Designing a nanobody against Cinorf9

The target is the Cinorf9 protein from Streptomyces cinnamoneus, or possibly one domain of it, and the binder is a 117-residue nanobody.

Target sequence: MRKSLAVAAASAVAGLTLMAGTPANAAPAAATTVPSCVTSTFSTPFFAMVRVDMENKCTTEQRVKPSFNYELKDVPCYALQPGQKAVFSRDVIFASGYTFAGLVSC

Starting nanobody: QVQLVESGGGLVQAGGSLRLSCAASGITISTSYMAWYRQDPGKQRALVARINRSGLTGYDDSVKGRFTISRDNAKNTVHLQMNSLKPEDTAVYYCNAYDVYLDKNYWGQGTQVTVSS

Backbone model:
Amino acid sequence: MRKSLAVAAASAVAGLTLMAGTPANAAPAAATTVPSCVTSTFSTPFFAMVRVDMENKCTTEQRVKPSFNYELKDVPCYALQPGQKAVFSRDVIFASGYTFAGLVSC
Amino acid sequence: QVQLVESGGGLVQAGGSLRLSCAASGITISTSYMAWYRQDPGKQRALVARINRSGLTGYDDSVKGRFTISRDNAKNTVHLQMNSLKPEDTAVYYCNAYDVYLDKNYWGQGTQVTVSS
Repeated sequence: MRKSLAVAAASAVAGLTLMAGTPANAAPAAATTVPSCVTSTFSTPFFAMVRVDMENKCTTEQRVKPSFNYELKDVPCYALQPGQKAVFSRDVIFASGYTFAGLVSC
Repeated sequence: QVQLVESGGGLVQAGGSLRLSCAASGITISTSYMAWYRQDPGKQRALVARINRSGLTGYDDSVKGRFTISRDNAKNTVHLQMNSLKPEDTAVYYCNAYDVYLDKNYWGQGTQVTVSS
């Protein structure tokens, strides 16, 4: 199902990663552009799961969450301090059907 | 040191059953993704069955309804119940574990299953 939404990777500055929100009732702030100093890497290292590794290389706290071509329920908002890393992982029925659309602010 | 040790393979007549076991050490299966793969002579390993950390299972179409993956967290083991076996099920079966925290896949040495007609 991933094929119909070629969300133009907005500046895929880190090659295959995209920058670049649906909430589990995080703060109500509107989505904003995630700085390029927050890096992310998408992978499917095991059948039927998706993984996003995130790191805040900025000098300020960044609140981000991964975004996909299909809405995943209850994706947490990650409040990353400078230098902090986090891993998002989710069991999915068809991992190959999900296209990582980058990080969004939350 | 992570080890996965498969057992329960052997020779069985078509229509019979086998139960494969995978004993894990150095890794906790309740927090790992577990799978069984098979390898036919001269071919790449292919997924047979998987079970995620929450117990959601998935199967290759050729084994649905005949094979069941399960785990016993207390014994740190994963099983593959293989029923209604066919000669086409003949292969070496491998246990696989994925550790999310280390981002690593581990493999057993395999156990031979041979189904005679």

The site on the target combines a hydrophobic loop (Pro45, Phe46, Phe47) with strand residues of mixed character: nonpolar Met49 and Val87, polar Ser89, and charged Arg51 and Asp91. Residues are numbered sequentially along each chain, without an antibody numbering scheme. Every structure and outcome here comes from a computer model, and none has been measured in the lab. Each candidate changes the current lead, meaning the best nanobody so far, and is compared with it.

1. The first candidate has tyrosine in place of Ser32 in CDR1, plus leucine in place of Val100 and tyrosine in place of Leu102 in CDR3. By the model, it is less likely to bind than the starting design. Neither can be placed reliably on the target, so there are no contacts to explain why the bulkier side chains fare worse.

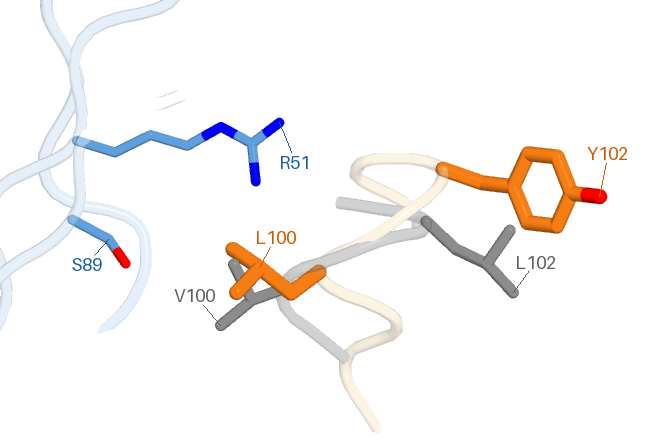
Leucine in place of Val100 and tyrosine in place of Leu102, with old side chains gray, new ones orange, and target Arg51 and Ser89 blue. Throughout, dashed lines are the polar contacts of just the one model drawn; the text counts only contacts that most of the models share.

2. Next come aspartate in place of Ser54 in CDR2 and, in CDR3, phenylalanine in place of Tyr98 and asparagine in place of Asp103. The modelled interaction gets weaker. The changes relocate a negative charge and remove an aromatic hydroxyl, but with the placement still uncertain, the cause is unclear. The starting design remains the lead.

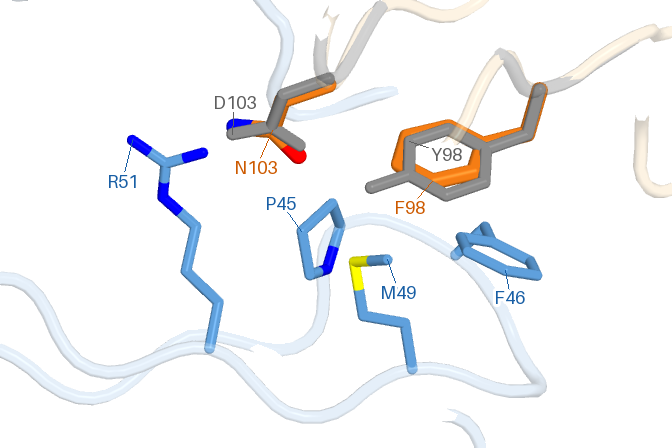
Phenylalanine in place of Tyr98 and asparagine in place of Asp103, overlaid near target Pro45, Phe46, Met49 and Arg51.

3. With asparagine in place of Gly58 in CDR2 and asparagine in place of Asp103, the modelled interface improves. The nanobody now takes up a defined position, with Asn103 resting against target Arg51 and Asn58 just grazing target Ile93. Asn103 has the fuller contact, but it was also in candidate 2, and neither change is tested alone. Both go into the new lead.

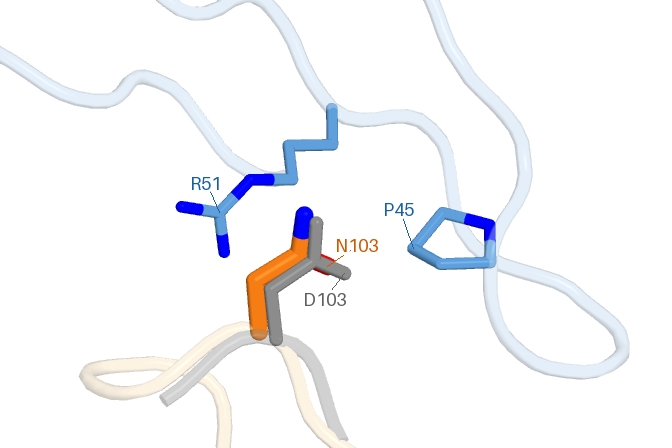
Asparagine in place of Asp103, with target Pro45 and Arg51.

4. The same positions now get valine in place of Asn58 and glutamine in place of Asn103. The model finds this candidate far less likely to bind. Its placement is uncertain, so the lead's contacts with target Ile93 and Arg51 cannot be traced. Glutamine may carry the amide too far out, or branched valine may fit CDR2 poorly.

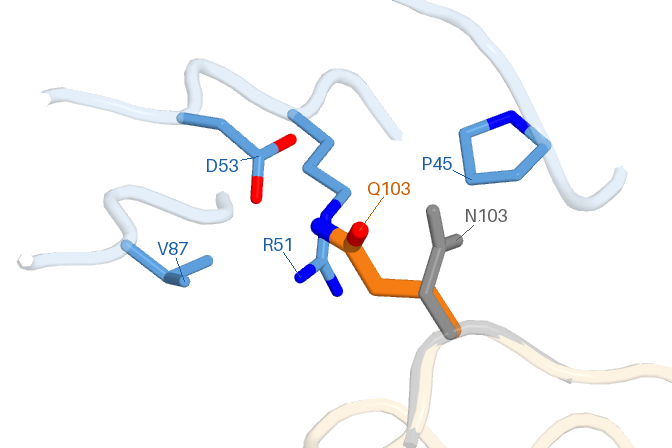
Glutamine in place of Asn103, overlaid near target Pro45, Arg51, Asp53 and Val87.

5. This candidate alters every CDR, with leucine in place of Tyr33, glutamate in place of Leu56 and arginine in place of Tyr98. The modelled interface deteriorates sharply, leaving no dependable pose. In the lead, Tyr33 lies against target Phe46, Met49 and Asp91 and hydrogen-bonds to that aspartate, which Leu56 only brushes. Tyr98 covers target Pro45, Phe46 and Met49 and hydrogen-bonds to target Arg51. Losing both rings probably strips cover from the hydrophobic patch, and the new charges may be repelled by target Asp91 and Arg51.

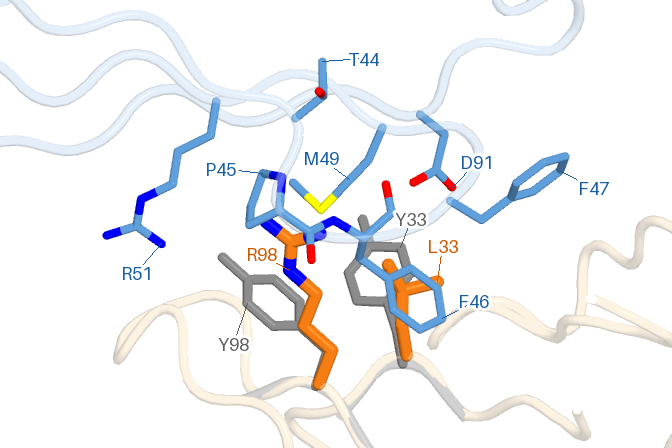
Arginine in place of Tyr98 and leucine in place of Tyr33, overlaid near target Pro45, Phe46, Met49, Arg51 and Asp91.

6. Pairing leucine in place of Tyr33 with glycine in place of Tyr98 makes the modelled interaction much weaker. No clear binding position emerges. Leucine cannot make Tyr33's hydrogen bond to target Asp91, and glycine has no side chain to lay over target Pro45, Phe46 and Met49. Since no charge is added this time, loss of one or both tyrosines looks like explanation enough.

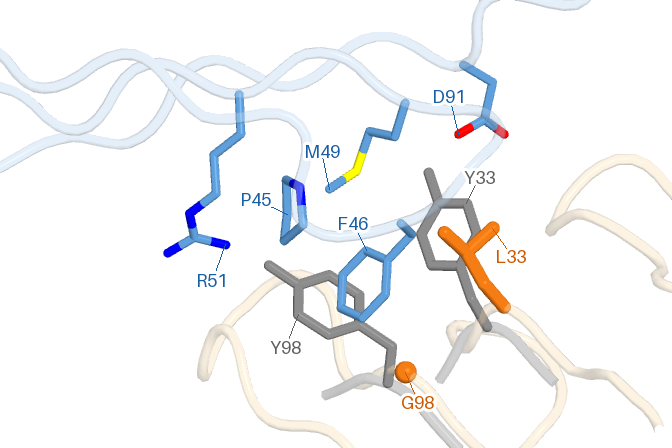
Leucine in place of Tyr33 and glycine in place of Tyr98, with target Pro45, Phe46, Met49, Arg51 and Asp91.

7. A single CDR3 change, glutamate in place of Val100, makes the modelled interaction stronger. Valine offered only a backbone hydrogen bond to target Arg51. Glutamate keeps that bond, leans on target Met49 and adds a hydrogen bond to target Ser89. Its nonpolar stem and polar tip seem to suit this mixed surface, even though binder Tyr33 loses its bond and packing with target Asp91. This becomes the current lead.

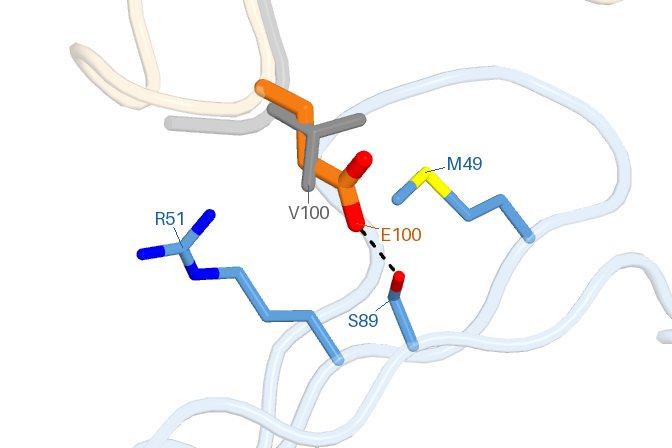
Glutamate in place of Val100, with target Met49, Arg51 and Ser89.

8. With phenylalanine in place of Asn96, at the base of CDR3, the modelled interface deteriorates. The ring sits against target Phe46, which asparagine scarcely reached, but the nanobody shifts. Binder Tyr37 gains contact with target Phe47, while binder Ala35 leaves target Phe46 and binder Arg50 loses its packing with both target rings. The new contacts apparently do not repay the losses, and the lead stays as it is.

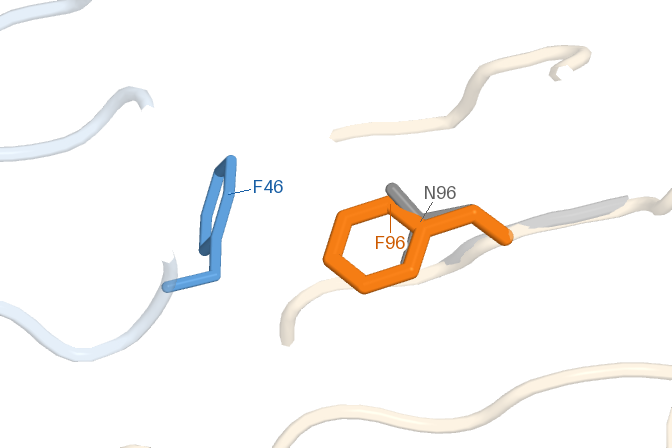
Phenylalanine in place of Asn96, overlaid near target Phe46.

9. Here CDR3 takes glutamate in place of Asn96, lysine in place of Glu100 and alanine in place of Tyr101. Binding becomes far less likely, by the model, and the pose is unresolved. Lysine reverses the charge where Glu100 met target Met49, Arg51 and Ser89, and Glu96 would put a charge beside target Phe46. Either could hurt. Tyr101 had no consistent target contact, though it might support the loop.

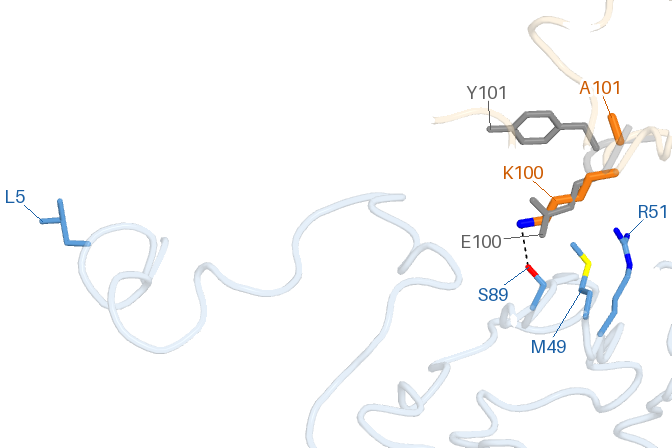
Lysine in place of Glu100 and alanine in place of Tyr101, with target Met49, Arg51 and Ser89.

10. The next candidate has isoleucine in place of Tyr33 and tryptophan in place of Glu100. The modelled interaction gets much weaker, with no trustworthy placement. Isoleucine may fail to match the tyrosine ring's fit against target Phe46 and Met49, while bulky tryptophan lacks the carboxylate that bonded to target Ser89. The two effects cannot be separated.

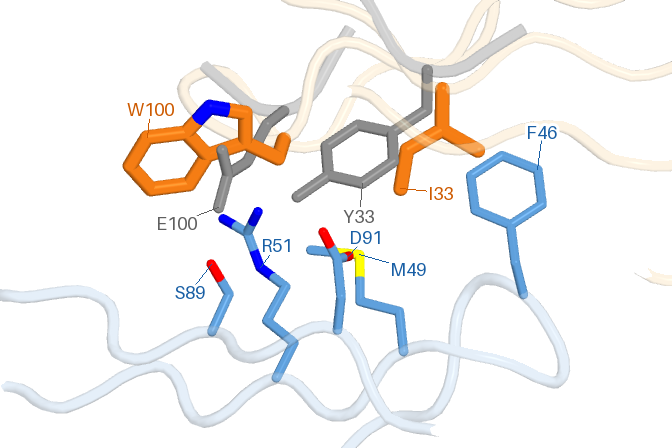
Tryptophan in place of Glu100 and isoleucine in place of Tyr33, with target Phe46, Met49, Arg51, Ser89 and Asp91.

11. Glutamine in place of Arg50, in CDR2, weakens the modelled interaction. Arginine lay against target Phe46 and Phe47, hydrogen-bonded to the target backbone at Phe47 and Ala48, and formed a salt bridge with target Asp91. Shorter, neutral glutamine keeps only the Phe46 contact. Binder Tyr33 regains its bond and packing with target Asp91, but that seems too little to replace arginine's reach and charge.

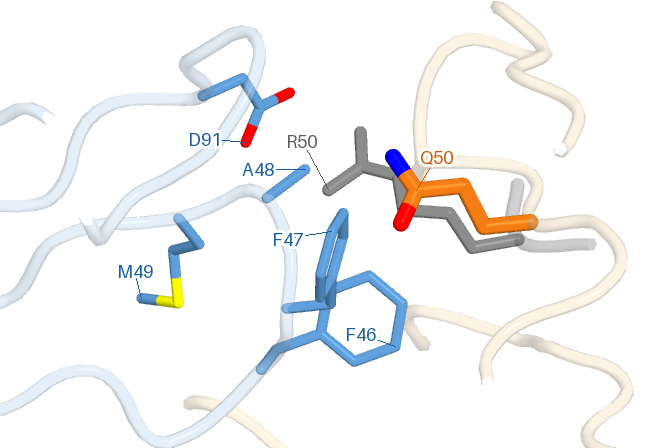
Glutamine in place of Arg50, with target Phe46, Phe47, Ala48, Met49 and Asp91.

12. With asparagine in place of Tyr33, glycine in place of Arg50 and isoleucine in place of Tyr98, the modelled interface deteriorates severely. The model cannot settle on a position for the nanobody. All three original residues touched target Phe46, so the smaller replacements probably dismantle its surroundings, besides giving up the salt bridge to target Asp91 and a hydrogen bond to target Arg51.

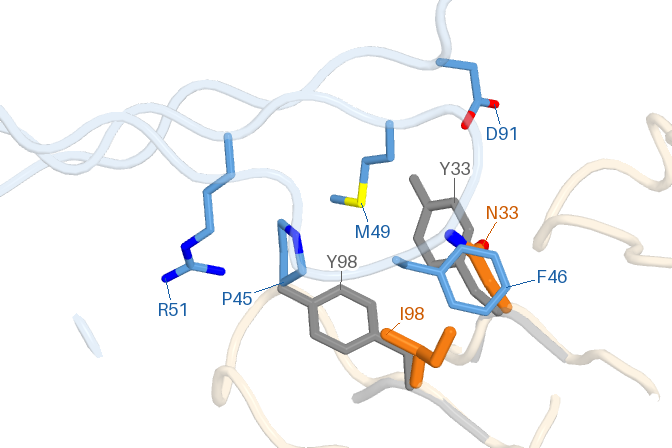
Isoleucine in place of Tyr98 and asparagine in place of Tyr33, overlaid near target Pro45, Phe46, Met49, Arg51 and Asp91.

13. This candidate combines methionine in place of Arg53 and isoleucine in place of Leu56, both in CDR2, with phenylalanine in place of Asn96. It is more likely to bind, by the model. Arg53 had no lasting contact, whereas Met53 settles against target Met49 and Ser89. Phe96 again meets target Phe46, and position 56 has no stable contact before or after. As the pose shifts, Tyr33 gains packing with target Asp91, and Glu100 with target Val87 and Ser89. Binder Ala35 and Arg50 come off target Phe46, and binder Leu47 off target Phe47. Phe96 alone set this same lead back, so the CDR2 pair makes the difference, most plausibly through methionine's flexible, nonpolar chain. All three changes are carried forward.

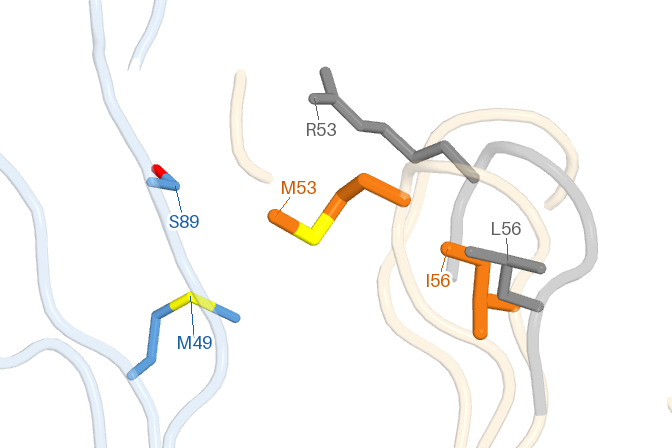
Methionine in place of Arg53 and isoleucine in place of Leu56, overlaid near target Met49 and Ser89.

14. Histidine in place of Tyr33 comes with tyrosine in place of Asn105, in CDR3. The model makes binding far less likely and gives no reliable pose. Tyr33 spanned target Phe46, Met49 and Asp91, while Asn105 touched target Phe46 and hydrogen-bonded to the backbone of target Pro45. Histidine may be too small and polar for the first role, or tyrosine too large for the second.

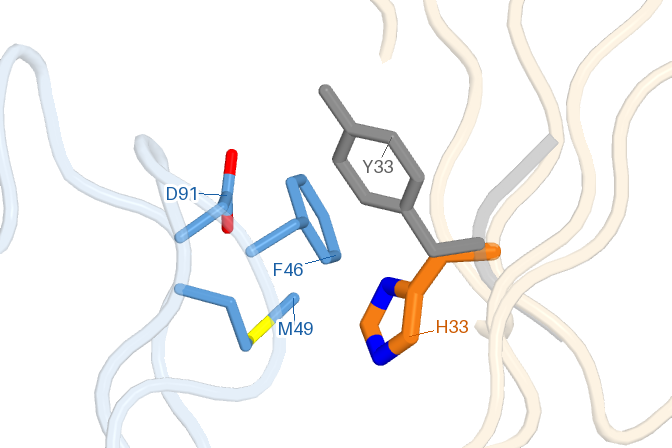
Histidine in place of Tyr33, overlaid near target Phe46, Met49 and Asp91.

15. With only tryptophan in place of Asn105, the modelled interaction gets much weaker. Tryptophan rests on target Pro45 but loses asparagine's hydrogen bond to that residue's backbone and its contact with target Phe46. Binder Met53 also slips off target Ser89. A small, well-placed amide appears to be worth more here than a broad ring.

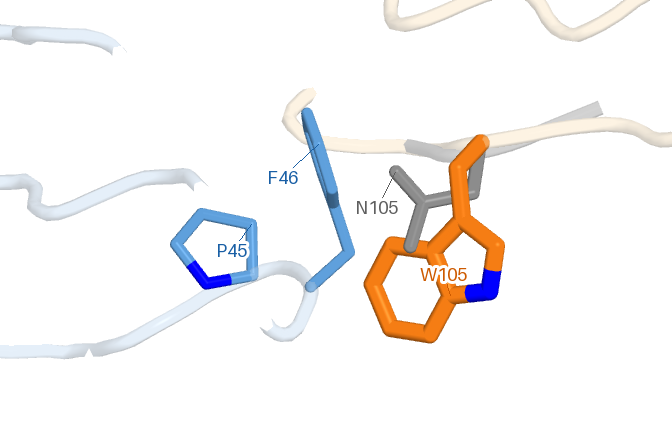
Tryptophan in place of Asn105, with target Pro45 and Phe46.

16. Phenylalanine in place of Tyr98 is now tried alone. The modelled interface deteriorates greatly, and the placement becomes uncertain. Phenylalanine could in principle still cover target Pro45, Phe46 and Met49, but it lacks the hydroxyl. Since that group is the only difference, Tyr98's hydrogen bond to target Arg51 is probably an important anchor.

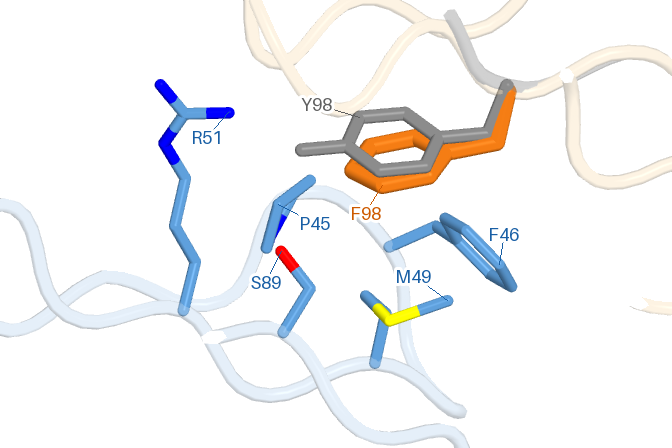
Phenylalanine in place of Tyr98, overlaid near target Pro45, Phe46, Met49, Arg51 and Ser89.

17. Aspartate in place of Tyr33, lysine in place of Arg50 and histidine in place of Asn52 together leave the nanobody far less likely to bind, by the model. It has no well-defined pose. In the lead, all three positions converge on target Asp91: Tyr33 by packing, Arg50 by a salt bridge, and Asn52 by packing and a hydrogen bond. The new aspartate may repel that acid, and lysine and histidine may miss the original bonding geometry.

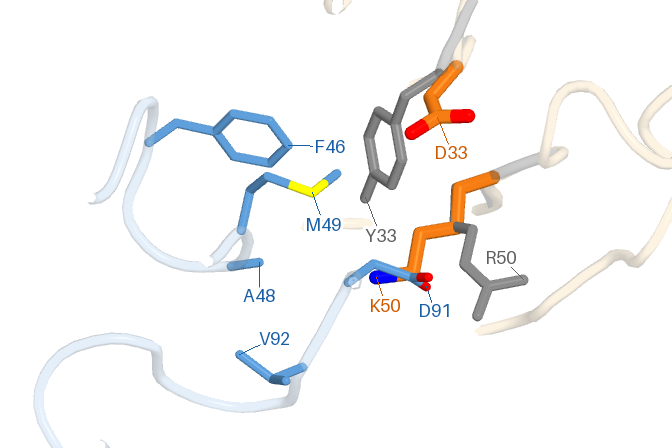
Aspartate in place of Tyr33 and lysine in place of Arg50, overlaid near target Phe46, Ala48, Met49, Asp91 and Val92.

The best design overall is candidate 13, which differs from the start by Met53, Ile56, Asn58, Phe96, Glu100 and Asn103. By the model it is far more likely to bind than the starting nanobody, although confidence in its predicted interface is only moderate.

Final nanobody: QVQLVESGGGLVQAGGSLRLSCAASGITISTSYMAWYRQDPGKQRALVARINMSGITNYDDSVKGRFTISRDNAKNTVHLQMNSLKPEDTAVYYCFAYDEYLNKNYWGQGTQVTVSS

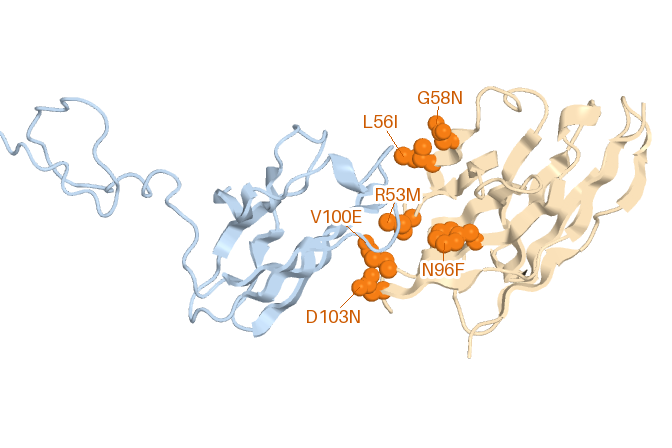
The whole final complex, with the target pale blue, the binder pale orange and side chains that differ from the start as orange spheres.

The predictions favor a binder that surrounds the target's hydrophobic loop and Met49 with aromatic rings. Binder Tyr33, Tyr98 and Phe96 meet target Phe46, and framework Tyr37 meets target Phe47. Phe96 is favored only in company with Ile56 and Met53, the latter adding nonpolar contact with target Met49.

Around that core, they favor closely matched polar groups. Binder Arg50 and Asn52 engage target Asp91, while the Tyr98 hydroxyl, Asn103 and the Glu100 backbone meet target Arg51. The Glu100 side chain reaches target Val87 and Ser89, and compact Asn105 bonds to the backbone of target Pro45. The clearest things to avoid, by the model, are removing the hydroxyl at binder position 98, trading Arg50 for a shorter neutral residue and putting a large ring at 105. Every candidate that replaces Tyr33 or Glu100 also fares much worse, though always alongside other changes.